The binder covered a mixed surface on a GIY-YIG domain-containing protein from Pseudomonadota: a helical face with exposed hydrophobic and polar side chains, bordered by strands and loops bearing charged groups. It was a 72-residue minibinder that lay against this surface mainly through its first helix. All structures and effects on binding described here were computed, and none was measured.

Target sequence: MRNWYIYILKLELNSWYVGTAKGLRSRLRSHGKKSPYSTLNKNGAIKYIESGLTGKRKATHLHAAFRSIGDCFWVTEIENTITVALGQKYGFDKVRGGSIIHPWNHRLSDIKVENLIRRFSCSDIRLKYKLNEINLTQEKPFVFPLTRLRNT

Starting binder: DDELDEQDERLEQLLRRVLKRLILDPGEAAERAFRRAQRFHERFERALRRGDARRARRIFRRAVRRYERHVQ

Co-folded model of the target and the binder:
């Protein structure tokens, strides 16, 4: 049982990313850096991050964040449930995170999309998981200074 | 130690990445991979509880080597 942040990033091209972390600010800072999947640092340092999914569609701001206490199964279920909800609302070509971990040029098969929907659809995510939403209006917004909005 | 805290978070993220792939692509091989990742995480946490930083760092390096080779 650990304290986790579950967060939703708004990205370029009207796209979304859902992730989790033990430390929210440090994790968000790493999303503003190059993915280890695309380049290696000349000094041999590799920072493992899931931001490879945001490489071409850079993060613009933190849309929402939640706290939850649970194990890896609990947190992964919440992450996938939010990801599927966003995919159902905006299209699965506009969402990455959870089990949707492939690069933006990869199309997930219809069967896999259907299976994710069947497993993770939820009409009231906050009620089911009793999410503790972080009040972003009371804090300075986390803005990604290296990210620019693109034409949609 | 800040390094050990970072390694703990990275190992947890590796475990969850394996879990996320198991969810997307179920199967016996994926289940074995998840159980192996769980054992690396359990061994690392045990080393931390014992204060054995050298052993914890060794476990972390083995886990990263194993999963980096298979991610290409």
């Amino acid at each position: 049982m650990r304290n986790w942040y579950i967060y939703i990033l708004k990205l370029e091209l009207n796209s979304w990313y859902v992730g989790t972390a033990k430390g929210l600010r440090s994790r968000l800072r790493s999303h503003g850096k190059k993915s280890p999947y695309s380049t290696l640092n000349k000094n041999g340092a590799i920072k493992y991050i899931e931001s490879g999914l945001t490489g071409k569609r850079k993060a613009t701001h933190l849309h929402a964040a939640f706290r939850s206490i649970g194990d890896c199964f609990w947190v992964t279920e919440i992450e996938n449930t939010i990801t599927v909800a966003l995919g159902q609302k905006y299209g699965f070509d506009k969402v990455r995170g959870g089990s949707i971990i492939h690069p933006w040029n990869h199309r997930l098969s219809d069967i896999k999309v259907e299976n994710l929907i069947r497993r993770f659809s939820c009409s009231d995510i906050r009620l089911k998981y009793k999410l503790n939403e972080i009040n972003l209006t009371q804090e300075k917004p986390f803005v990604f200074p290296l990210t620019r909005l693109r034409n949609t | 130690d800040d390094e050990l805290d970072e390694q703990d978070e990275r190992l947890e993220q590796l475990l969850r990445r394996v879990l996320k792939r198991l969810i997307l692509d179920p199967g016996e091989a994926a289940e074995r991979a998840f159980r192996r990742a769980q054992r690396f995480h359990e061994r690392f946490e045990r080393a931390l509880r014992r204060g054995d930083a050298r052993r914890a760092r060794r476990i972390f390096r083995r886990a990263v080597r194993r999963y980096e080779r298979h991610v290409q």

Each variant was built on the working design, the best so far, and compared with it.

The first variant combined K to E at position 20 with I to L at position 23, and was predicted to impair binding severely. Binder K20 had formed a salt bridge with target E79, while I23 rested against target R119 and F120. The variant could not be placed reliably. Repulsion between the two glutamates was a plausible cause, although neither mutation was tested alone.

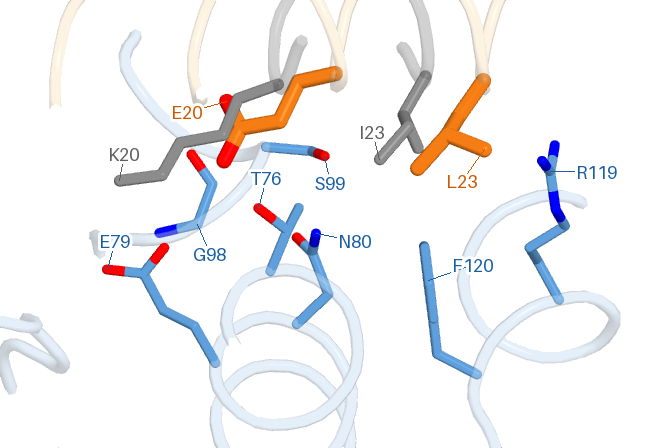
K to E at position 20 and I to L at position 23, with old side chains gray, new ones orange, and target residues including E79, R119 and F120 blue. Throughout, dashed lines are the polar contacts of just the one model drawn; the text follows the consensus of the predictions, so the two can differ.

L to H at position 19 came out ahead in the prediction. The leucine had touched target C72, F73 and T76, whereas histidine kept only F73. However, binder E12, L15 and K20 now reached C72, F73 and T76, respectively, while a few contacts elsewhere were lost. The flat ring may have suited F73 and let its neighbors settle closer. This became the working design.

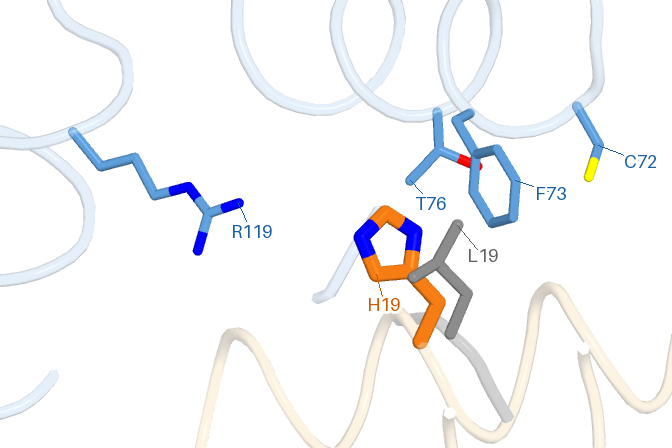
L to H at position 19, with target C72, F73 and T76.

Pairing R to N at position 16 with I to Y at position 23 put the next variant far behind in the prediction. Binder R16 had hydrogen-bonded to target T20 and T76 and paired with E79. No dependable pose emerged. Asparagine may have been too short, or tyrosine too bulky beside target R119 and F120.

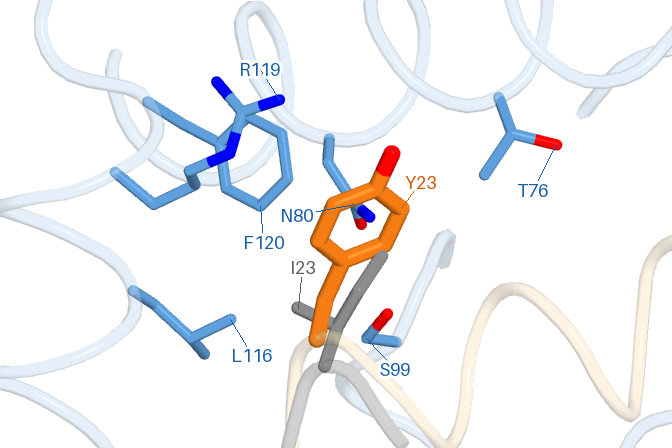
I to Y at position 23, with target L116, R119 and F120.

L to A at position 24 was predicted to impair binding. The leucine had leaned on target L108 and K112; the alanine met S99 and I101 instead, and the binder shifted. Lost hydrophobic contact with L108 probably mattered in this pose.

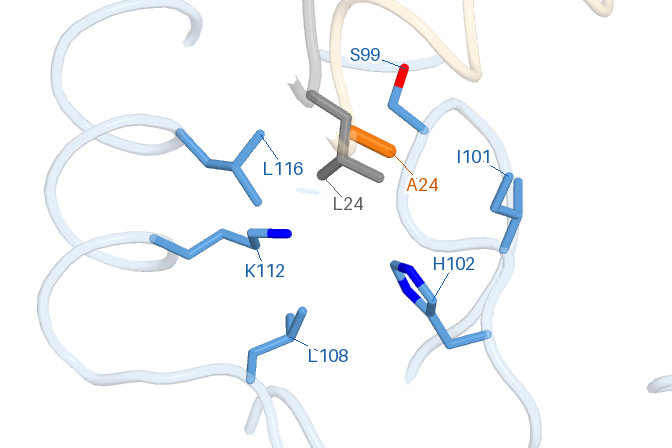
L to A at position 24, with target S99, I101, L108 and K112.

With H to V at position 19, the binder fell far behind in the prediction. Valine still touched target F73, but the pose moved, separating binder F34 from F73 and I23 from target R119. A short, β-branched side chain, which also suits helices poorly, seemed unable to maintain the arrangement.

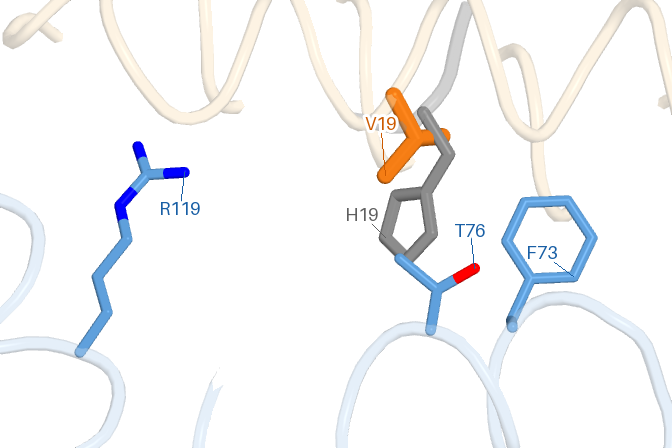
H to V at position 19, with target F73, T76 and R119.

H to V at position 19 together with Q to Y at position 38 was also predicted to impair binding greatly. Valine reached target F73 and T76, but the tyrosine, on the second helix, lost the glutamine's contact with F73, as did binder L15. The valine alone had already been enough for a large setback.

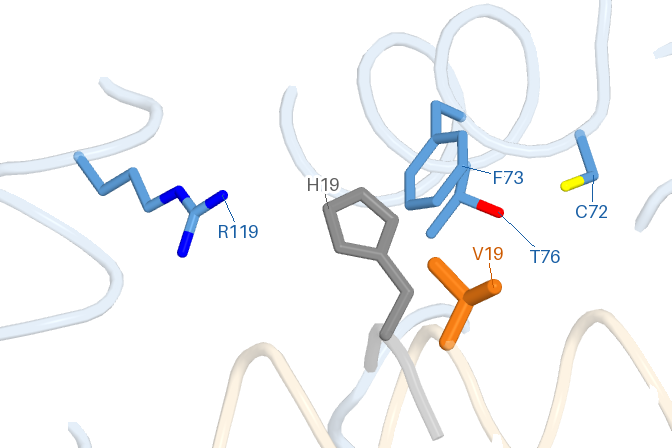
H to V at position 19, with target C72, F73 and T76.

L to R at position 15 came out behind in the prediction. Leucine had lain against target F73, whereas arginine only grazed C72 in a shifted pose. A charged side chain was probably a poor partner for this hydrophobic patch.

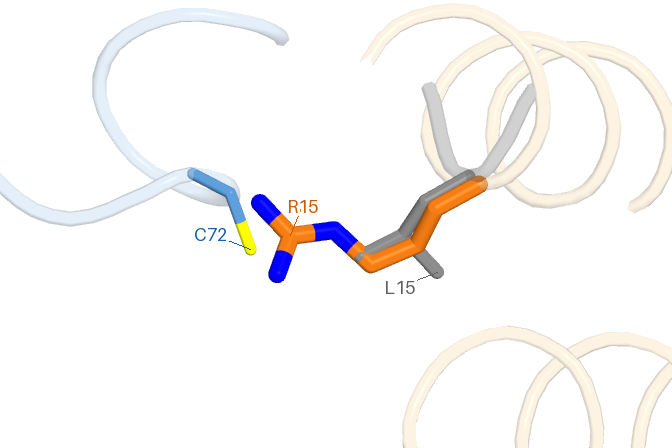
L to R at position 15 near target C72, with the old binder superimposed on the new pose.

The combination of R to Q at position 17 and F to W at position 34 was predicted to impair binding. The arginine had lacked a stable partner, and glutamine merely brushed target I46. Tryptophan kept the phenylalanine's contact with target F73, but the pose shifted and binder L15 lost that ring, possibly through crowding.

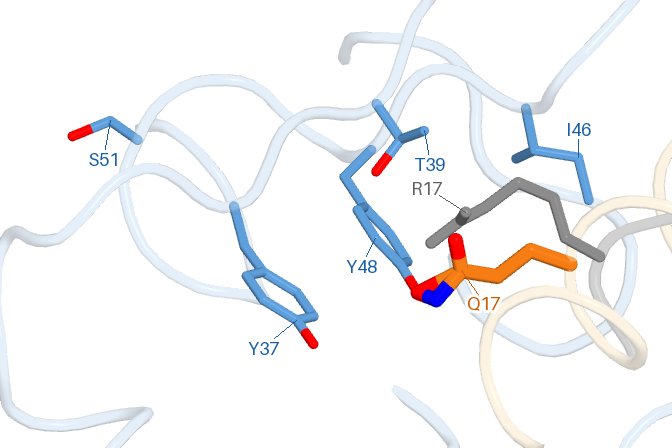
R to Q at position 17, with target I46, Y48 and S51.

A variant carrying E to D at position 12 and L to Y at position 15 finished behind in the prediction. The shorter aspartate preserved the salt bridge to target K22 but no longer reached W4 or C72. Tyrosine traded target F73 for C72. Either loss of packing could have been responsible.

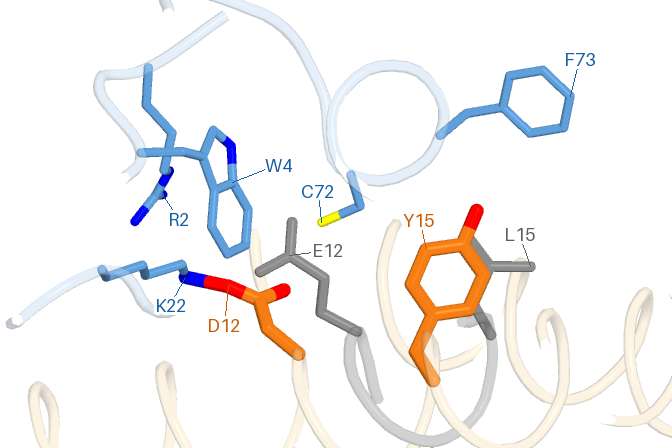
E to D at position 12 and L to Y at position 15, with target W4, K22, C72 and F73.

D to T at position 8 with R to K at position 17 left predicted binding about the same. Threonine gave up a faint contact with target R2, and lysine gained faint ones with I49 and E50. Both positions were marginal in this design, which may explain the tolerance. Neither mutation was kept.

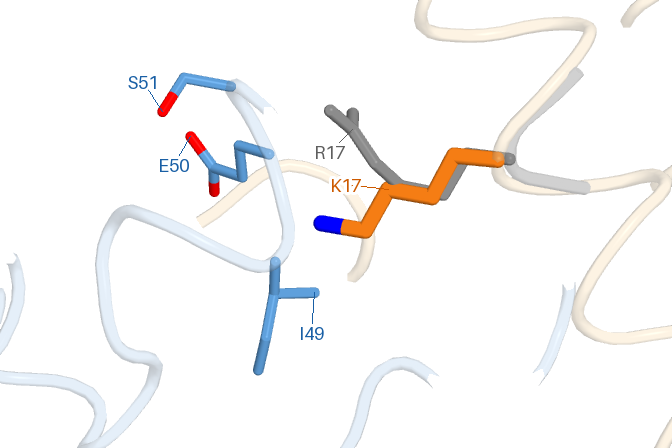
R to K at position 17, with target I49, E50 and S51.

K to Q at position 20, combined with Q to Y at position 38, was predicted to impair binding sharply. Glutamine hydrogen-bonded to target E79, N80 and S99, but the lysine's salt bridge to E79 was gone. Position 38 still touched target F73. The new hydrogen bonds may not have repaid the lost charge pair, though the tyrosine could also have contributed.

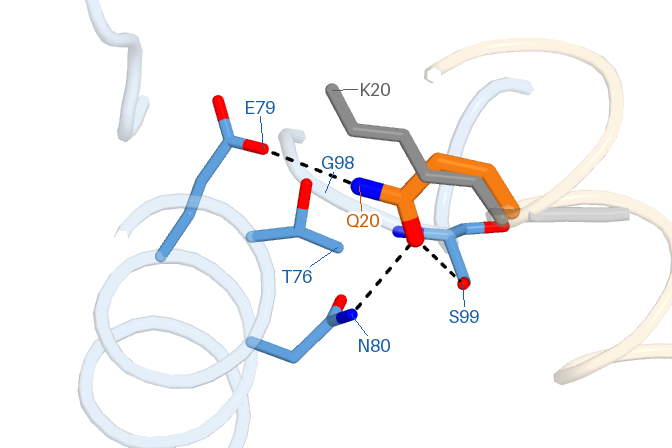
K to Q at position 20, with target E79, N80 and S99.

D to S at position 8 with R to Q at position 16 was predicted to improve binding. Serine hydrogen-bonded to target R2, which the aspartate had scarcely reached. Glutamine gave up the arginine's salt bridge to target E79, but kept its hydrogen bonds to T20 and T76 and added packing against W4 as the pose shifted. Their separate contributions were unknown, and both entered the working design.

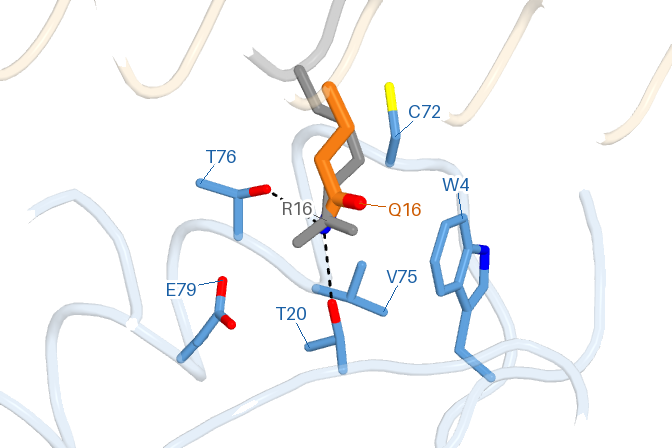
R to Q at position 16, with target W4, T20, T76 and E79.

Q to Y at position 16 came out far behind in the prediction. The glutamine had fitted among target W4, T20, C72 and T76; with tyrosine, no credible placement was found. The rigid ring was probably too large to reproduce its hydrogen bonds there.

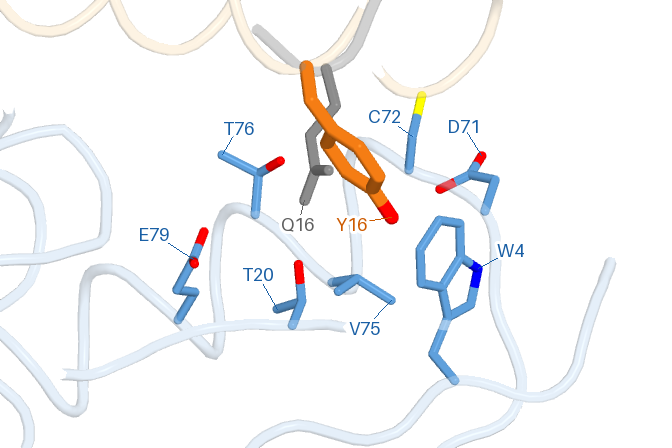
Q to Y at position 16, with target W4, T20, C72 and T76.

L to A at position 24, made on the updated design, was predicted to improve binding. Here the leucine had touched only target H102, so there was no L108 contact to lose. Alanine nestled against target S99 and I101 and formed a backbone hydrogen bond to K112, while binder D25 gained a hydrogen bond to H102. The value of a small side chain evidently depended on the surrounding pose. The mutation was carried forward.

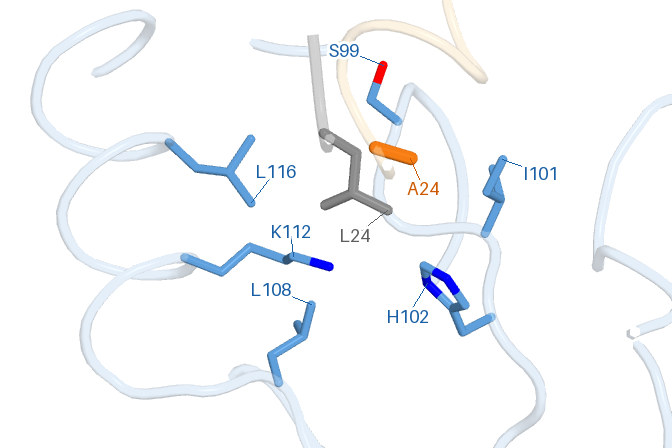
L to A at position 24, with target S99, I101, H102 and K112.

E to L at position 9 was predicted to impair binding heavily. Leucine still lay against target R2 and K22 but could not keep the glutamate's salt bridge to R2. The pose shifted, and the bridges from binder D5 to R2 and E12 to K22 also broke, suggesting that these acids worked as a group.

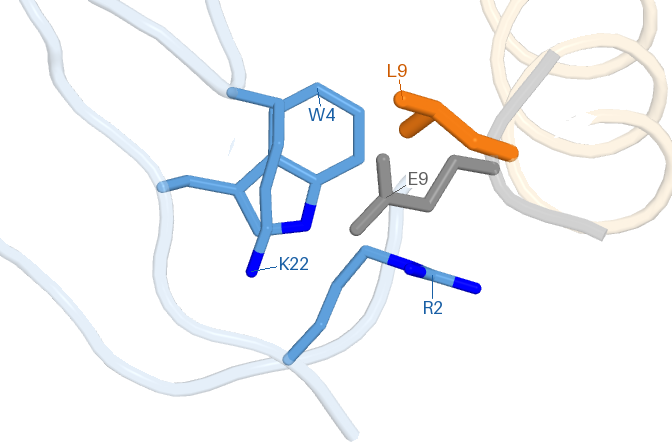
E to L at position 9, with target R2, W4 and K22.

D to S at position 5 with R to Q at position 21 landed far behind in the prediction. The aspartate had paired with target R2, and the arginine with target E50 while lying against Y48 and I101. The binder adopted a different pose, with a backbone hydrogen bond from S5 to target N115 and no lasting partner for Q21. Losing charge pairs at both ends of the helix may have released it.

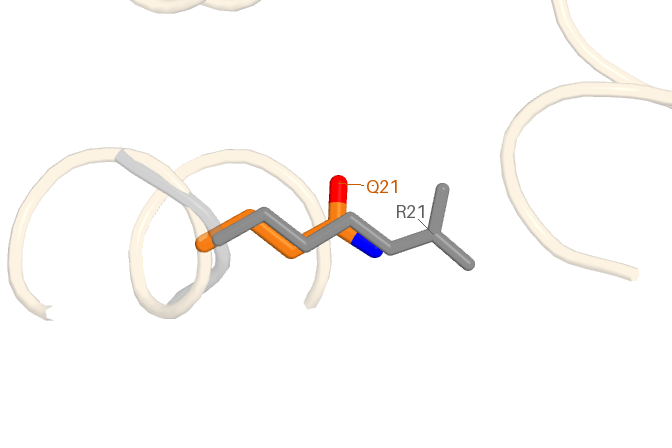
R to Q at position 21, with the old binder superimposed on the new pose and no target residue near enough to draw.

The best design therefore carried D to S at position 8, R to Q at position 16, L to H at position 19 and L to A at position 24. It came out far ahead of the start in the prediction, with a confidently modelled interface.

Final binder: DDELDEQSERLEQLLQRVHKRLIADPGEAAERAFRRAQRFHERFERALRRGDARRARRIFRRAVRRYERHVQ

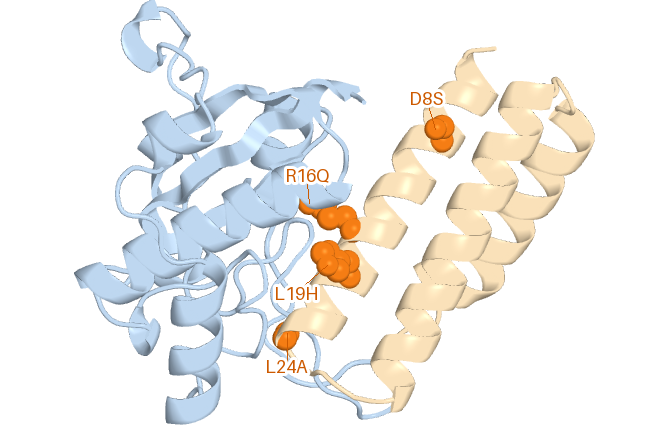
The final complex, with the target pale blue, the binder pale orange and the mutated side chains as orange spheres.

For this target, the predictions favored a helix with complementary charges along its length: acids at binder positions 5, 9 and 12 facing target R2 and K22, lysine at 20 facing E79, and arginine at 21 facing E50. Of these, only position 9 was tested alone. In the middle, they favored glutamine at 16 for hydrogen bonds to target T20 and T76, with L15, H19 and F34 gathered around target F73. Binder I23 stayed against target R119 and F120, and alanine at 24 was preferred only once serine at 8 and glutamine at 16 were present. The clearest mutations to avoid were a hydrophobic replacement for the acid at 9, arginine at 15, tyrosine at 16 and valine at 19.